Mutations in a minibinder against a YchJ-like protein

The target was the YchJ-like middle NTF2-like domain-containing protein from Psychromonas.

Target sequence: MTNTVATICPCKSGQDYQHCCDVFHSKQQKPASCAQLMRSRYSAFILQLGDYLLNTYHPDFRGELTIEQLSEKSLNWCNLQIIDTESLPETGFVEFKAWYFNKGQLSCHHERSNFVKDHDQWLYCDGTFYPEEKSGKIARNDPCPCASGKKFKKCCALNNKN

Starting binder sequence: QKEEEKEEFEKLLKALDKAFEEFMKKLKKAYEEISDDPAVLFRLMRELRHAYGRFRYSLKRIERKLFNQ

Predicted complex (target, then binder):
């Protein structure tokens, strides 16, 4: 993927794509931690890079998923927040919230994902999903999770039902 | 020992049974709740795929145990 305008990486690291997740998607480097892998997979979902998603998915867990299935557009993702993470020598986890718009309303996908390092490569295994009714609560005066730079009350709260 | 191997195999079977039960629960949930809403479809399919993945992983562990891999 080339960037003719300085496009910020979809993973929300604040870096340009070509100096961030593109190095992983183009196979120039391997992610050094499960958090870095998770960010690169988030970007790959947005960019519909099914081959990257398949090759970083543990074979025993991915089953018979195909590149085409993994390349399907799913949700209108708008932001990613890492809540907690740990990369031990052979295992790791990432707890994150991925925010998206559904029918104009801001929604939250909250997951704690498990990873293993196999043959010097981090692989995604599975995850535990948290209920949106708890994870999607947003204080009115907090920065909006959509990453607009506005407070929630002056941004997405105008679209949400109380 | 032979008793230790039997206990380990029984633990693997229990894990497989649990993974299958969860897969069936997610499959039934998907059937009952499937809709045209993209967010609902995404969550149901992701949950189903994860449950299936755990089930396959549990089967692989038993396969490896039976064939000494």
């Amino acid at each position: 993927m080339t960037n003719t305008v300085a496009t910020i990486c979809p993973c929300k690291s604040g870096q340009d794509y070509q100096h961030c997740c593109d190095v992983f998607h183009s196979k120039q480097q391997k992610p050094a931690s499960c958090a870095q892998l998770m960010r690169s997979r988030y970007s790959a979902f947005i960019l519909q890079l099914g081959d990257y998603l398949l090759n970083t998915y543990h074979p025993d867990f991915r089953g018979e998923l195909t590149i085409e299935q993994l390349s399907e557009k799913s949700l209108n993702w708008c932001n990613l927040q890492i809540i907690d993470t740990e990369s031990l020598p052979e295992t790791g986890f990432v707890e994150f919230k991925a925010w998206y718009f559904n029918k104009g309303q801001l929604s939250c996908h909250h997951e704690r994902s498990n990873f293993v390092k196999d043959h010097d490569q981090w692989l995604y295994c599975d995850g535990t999903f948290y209920p949106e009714e708890k994870s999607g609560k947003i204080a009115r005066n907090d920065p909006c999770p959509c990453a607009s730079g506005k407070k929630f009350k002056k941004c997405c709260a105008l679209n949400n039902k109380n | 020992q032979k008793e230790e191997e039997k206990e380990e195999f029984e633990k693997l079977l229990k894990a497989l049974d649990k993974a299958f039960e969860e897969f069936m629960k997610k499959l039934k949930k998907a059937y009952e709740e499937i809709s045209d809403d993209p967010a609902v479809l995404f969550r149901l399919m992701r949950e189903l795929r994860h449950a299936y993945g755990r089930f396959r992983y549990s089967l692989k562990r038993i396969e490896r145990k039976l064939f000494n891999q």

Every structure and every verdict on binding here was computed rather than measured.

The first design, R to G at binder position 56, was evaluated for its effect on binding, and the prediction was neutral. The arginine, in the second helix, had rested against target G63, whereas glycine only grazed target D60. The side chain appeared dispensable, but removing it brought no advantage, so the starting binder remained the incumbent.

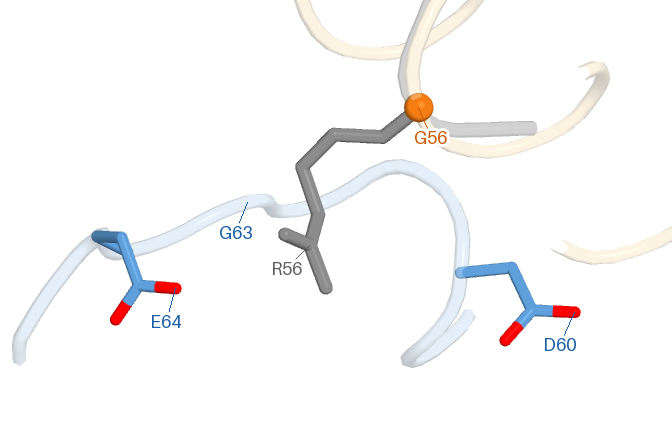
R to G at position 56, with the old side chain in gray, the new residue in orange and target D60, G63 and E64 in blue. Throughout, dashed lines are the polar contacts of just the one model drawn; some don't hold up in repeat predictions, and the text doesn't count them.

F to W at position 42 seemed to help predicted binding. Phenylalanine at this second-helix site had lain against L75 and W77 in a target loop. Tryptophan kept both partners and also reached target S74 and H109, so its larger ring probably covered the patch more fully. This design became the incumbent.

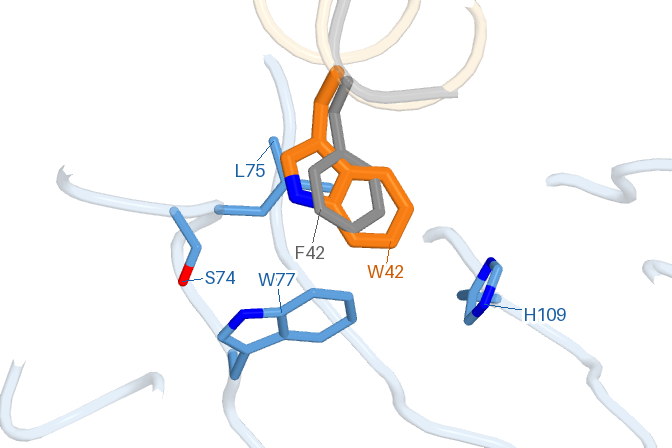
F to W at position 42, with target S74, L75, W77 and H109.

The model suggested that K to R at position 28 did not affect recognition of the target. This first-helix position made no consistent contact with the target as either residue, and the exchange preserved its charge. The mutation was not kept.

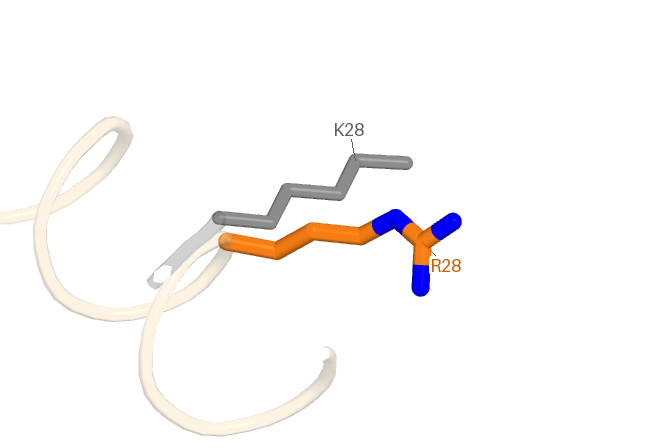
K to R at position 28, with no target residue near enough to draw.

G to V at position 53 left a weaker predicted binder than the incumbent. The glycine, in the second helix, had just brushed target D60 and F61. Valine pressed against F61, but binder R54 and K60 lost their packing against target D126 and D60, respectively. Although contacts formed elsewhere, the added bulk may have shifted the helix, and glycine stayed.

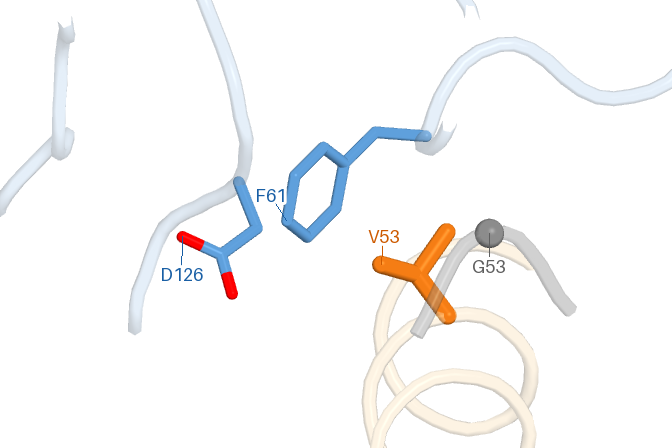
G to V at position 53, with target F61 and D126.

When Y to F at binder position 57 was evaluated, the computed call was unfavorable. Both rings lay against target D60 and F61, so the contacts did not explain the difference. The second helix kept its tyrosine, whose hydroxyl apparently mattered in some less visible way.

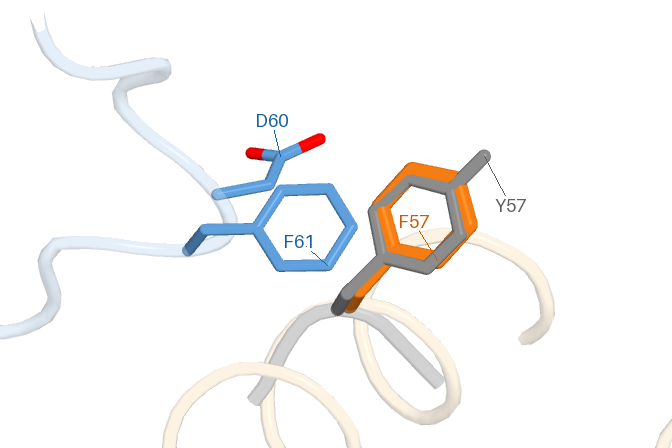
Y to F at position 57, with target D60 and F61.

G to W at position 53 seemed to hurt modelled binding. The indole reached target F61 and G63, but binder K60 and R64 both let go of target D60, the latter giving up a salt bridge. New salt bridges elsewhere evidently did not compensate. As with valine, filling this space appeared to unsettle the helix, and the design was dropped.

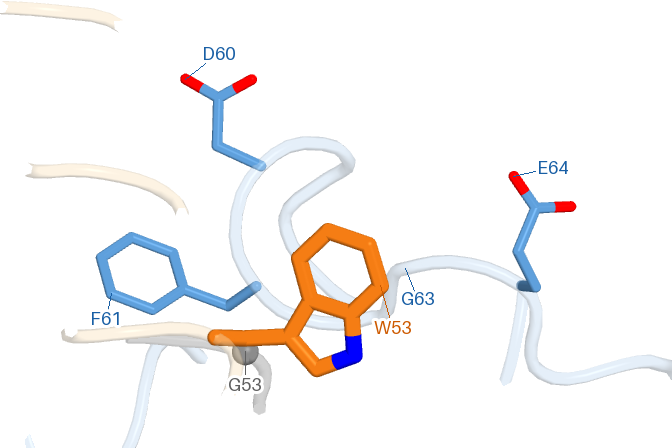
G to W at position 53, with target D60, F61, G63 and E64.

The model suggested that R to H at position 43 greatly enhanced recognition. From the second helix, arginine had reached target E132 and hydrogen bonded to the backbone of Y130. Histidine instead settled among Y100, H109 and F129 on the target's strands and hydrogen bonded to H109. A compact ring plausibly suited these aromatic surroundings better than a long, charged chain. In the binder's first helix, D17 and E21 also came against target E64, despite their like charges. This design, carrying W42 and H43, became the incumbent.

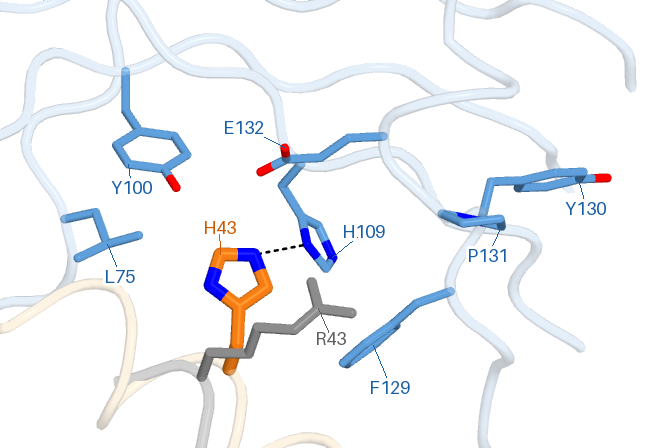
R to H at position 43, with target L75, Y100, H109, F129, Y130 and E132.

E to M at position 21 left a far weaker binder in the prediction. Glutamate had touched target E64 and hydrogen bonded to Q69, while methionine found no lasting partner. Binder D17 also left E64, which paired with binder Y52 and R56 instead. The polar link to Q69 may have helped position the first helix, and E21 was retained.

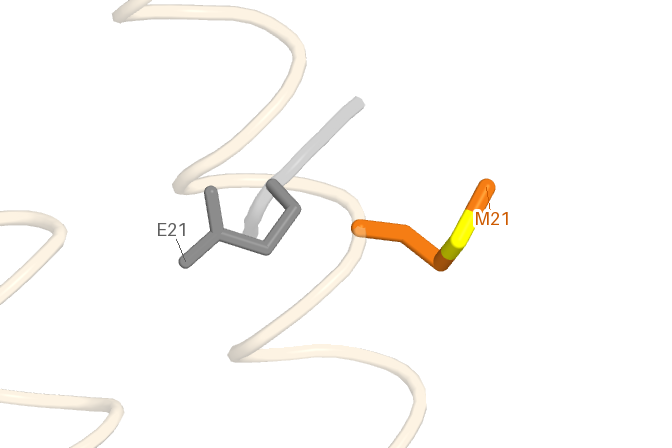
E to M at position 21, with the old binder overlaid on the new pose and no target residue near enough to draw.

For R to E at position 46, the predicted effect on binding was neutral. This second-helix arginine had formed a salt bridge with target E111, hydrogen bonded to Y124 and leaned on F129. Glutamate kept only the F129 contact. Such a charge reversal would ordinarily look costly, so those polar bonds perhaps contributed little on balance. The incumbent stood.

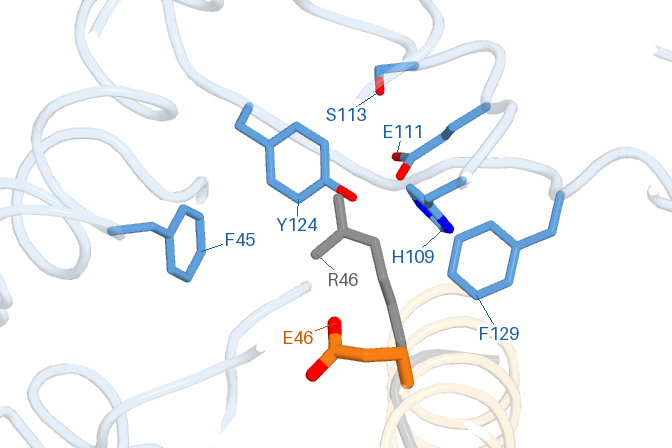
R to E at position 46, with target F45, H109, E111, S113, Y124 and F129.

R to I at position 49 appeared to harm predicted binding and was discarded. Arginine had extended from the second helix to lie along target L65, whereas isoleucine only skimmed L65 and the target's own Y57. A hydrophobic residue might seem the natural partner for leucine, but this short, branched one probably lacked the reach.

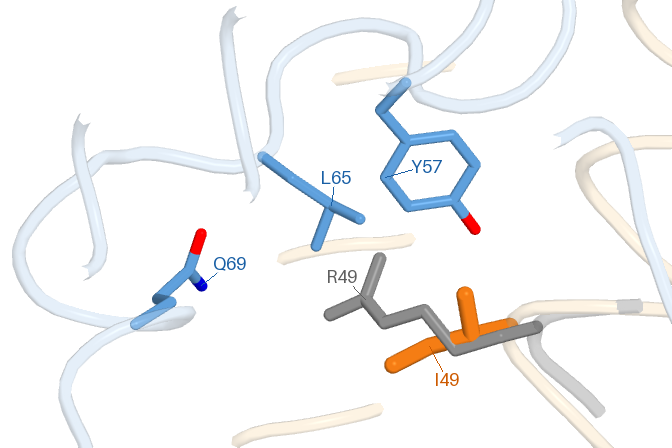
R to I at position 49, with target Y57, L65 and Q69.

According to the model, E to L at position 47 made little difference to recognition. Both side chains touched target F129 from the second helix, and no other contacts changed. That contact apparently did not depend on charge, and the incumbent kept its glutamate.

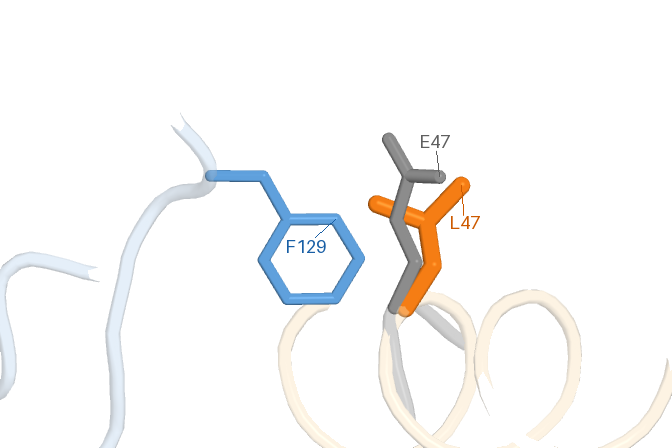
E to L at position 47, with target F129.

G to Y at position 53 made the predicted binding much weaker. Where glycine had made only glancing contact, tyrosine met target F61 and G63 and hydrogen bonded to the backbone of E64. However, hydrogen bonds from binder E21 to target Q69 and from binder H50 to the target G127 backbone disappeared. Bulk here again seemed to buy local contact at the expense of the wider fit, and glycine remained.

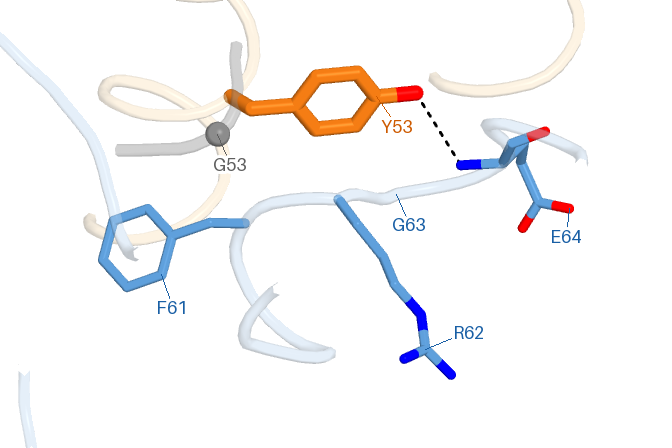
G to Y at position 53, with target F61, R62, G63 and E64.

R to E at position 54 was assessed, and the computed verdict was strongly unfavorable. This second-helix arginine had lain against target D126, formed a salt bridge with it and hydrogen bonded to the G127 backbone. With glutamate, the binder could not be placed reliably, so there were no new contacts to interpret. Repulsion from D126 and loss of a hydrogen-bond donor were likely causes, and R54 stayed.

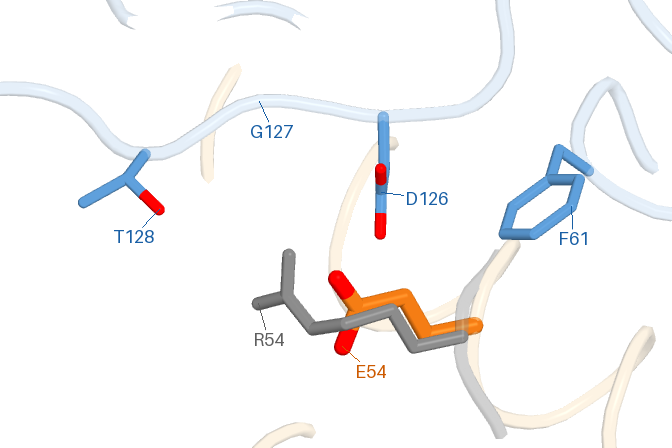
R to E at position 54, with target F61, D126, G127 and T128.

D to Y at position 17 seemed to reduce modelled binding. It removed a close approach of like charges with target E64 and added hydrogen bonds to the E64 backbone and to Q69. Yet binder E21, H43 and H50 lost interactions with target E64, H109 and G127, respectively. Those losses may have outweighed the local gain, and the mutation was set aside.

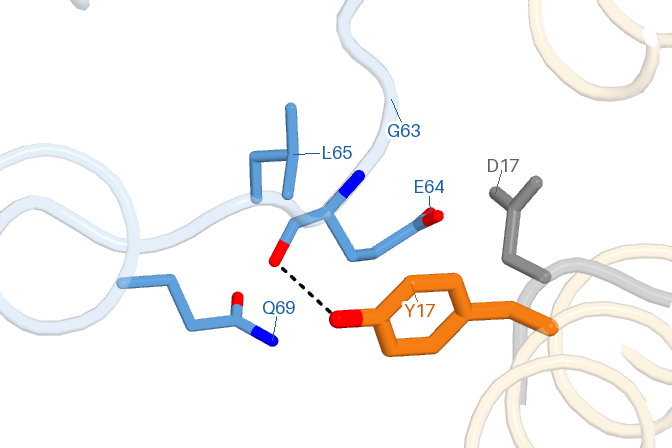
D to Y at position 17, with target G63, E64, L65 and Q69.

The model indicated that H to L at position 43 left recognition about the same. Leucine contacted target L75 and H109, giving up Y100, F129 and the hydrogen bond to H109. The earlier gain therefore probably owed more to replacing arginine with something compact and largely uncharged than to that particular bond. H43 stayed in the incumbent.

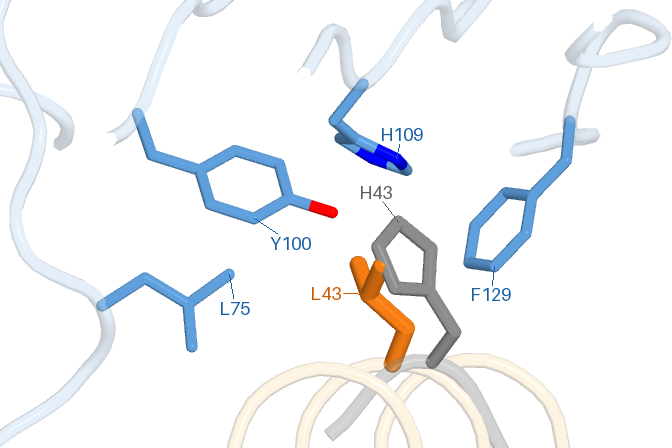
H to L at position 43, with target L75, Y100, H109 and F129.

R to K at position 49 gave a weaker predicted binder. Lysine preserved the charge and the contact with target L65, but binder E21 and H43 lost their packing against target E64 and H109, as they had with isoleucine. Similar losses had accompanied the neutral mutation at position 46, so they did not fully explain the result. Positive charge alone seemed insufficient, and arginine was kept.

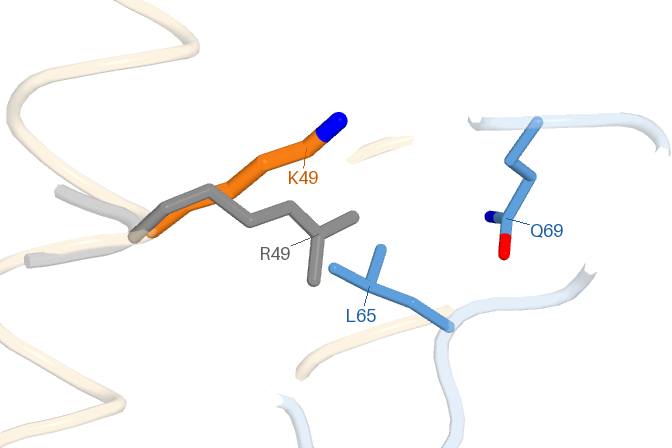
R to K at position 49, with target L65 and Q69.

On R to D at position 49, the predicted call was strongly unfavorable. Aspartate scarcely reached target L65, and target E64 exchanged binder D17 and E21 for Y52. A short, acidic side chain probably both lost the packing and sat poorly beside this acidic loop. The incumbent was unchanged.

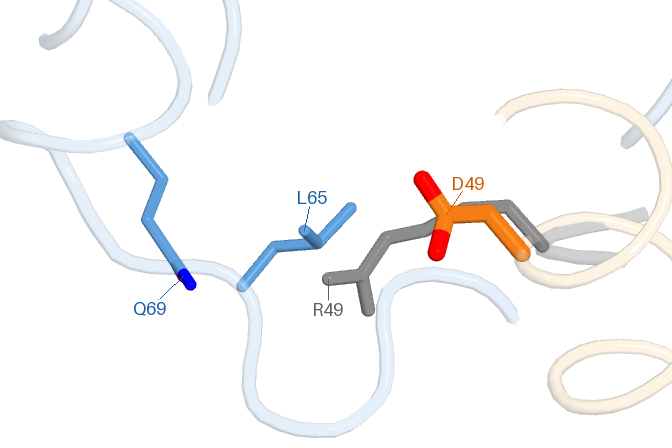
R to D at position 49, with target L65 and Q69.

The best design overall carried F to W at position 42 and R to H at position 43. Its interface was confidently modelled, and it was predicted to bind far better than the starting binder.

Final binder sequence: QKEEEKEEFEKLLKALDKAFEEFMKKLKKAYEEISDDPAVLWHLMRELRHAYGRFRYSLKRIERKLFNQ

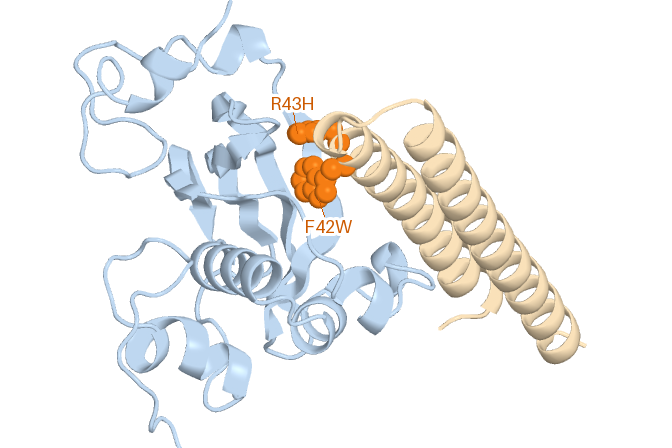
The final complex, with the target in pale blue, the binder in pale orange and the mutated side chains W42 and H43 as orange spheres.

Taken together, the predictions favored a binder whose second helix carried most of the interface. They preferred tryptophan at position 42, against target L75, W77 and H109, and a compact residue at 43, where histidine and leucine did about equally well. They favored arginine at 54 opposite target D126, arginine at 49 along L65, and tyrosine at 57 against D60 and F61, supported from the first helix by glutamate at 21 near Q69. Binder positions 28, 46, 47 and 56 tolerated the one substitution tried at each. The changes to avoid, by these predictions, were bulk in place of glycine at 53, an acid at 49 or 54, isoleucine or lysine at 49, phenylalanine at 57, methionine at 21 and tyrosine at 17.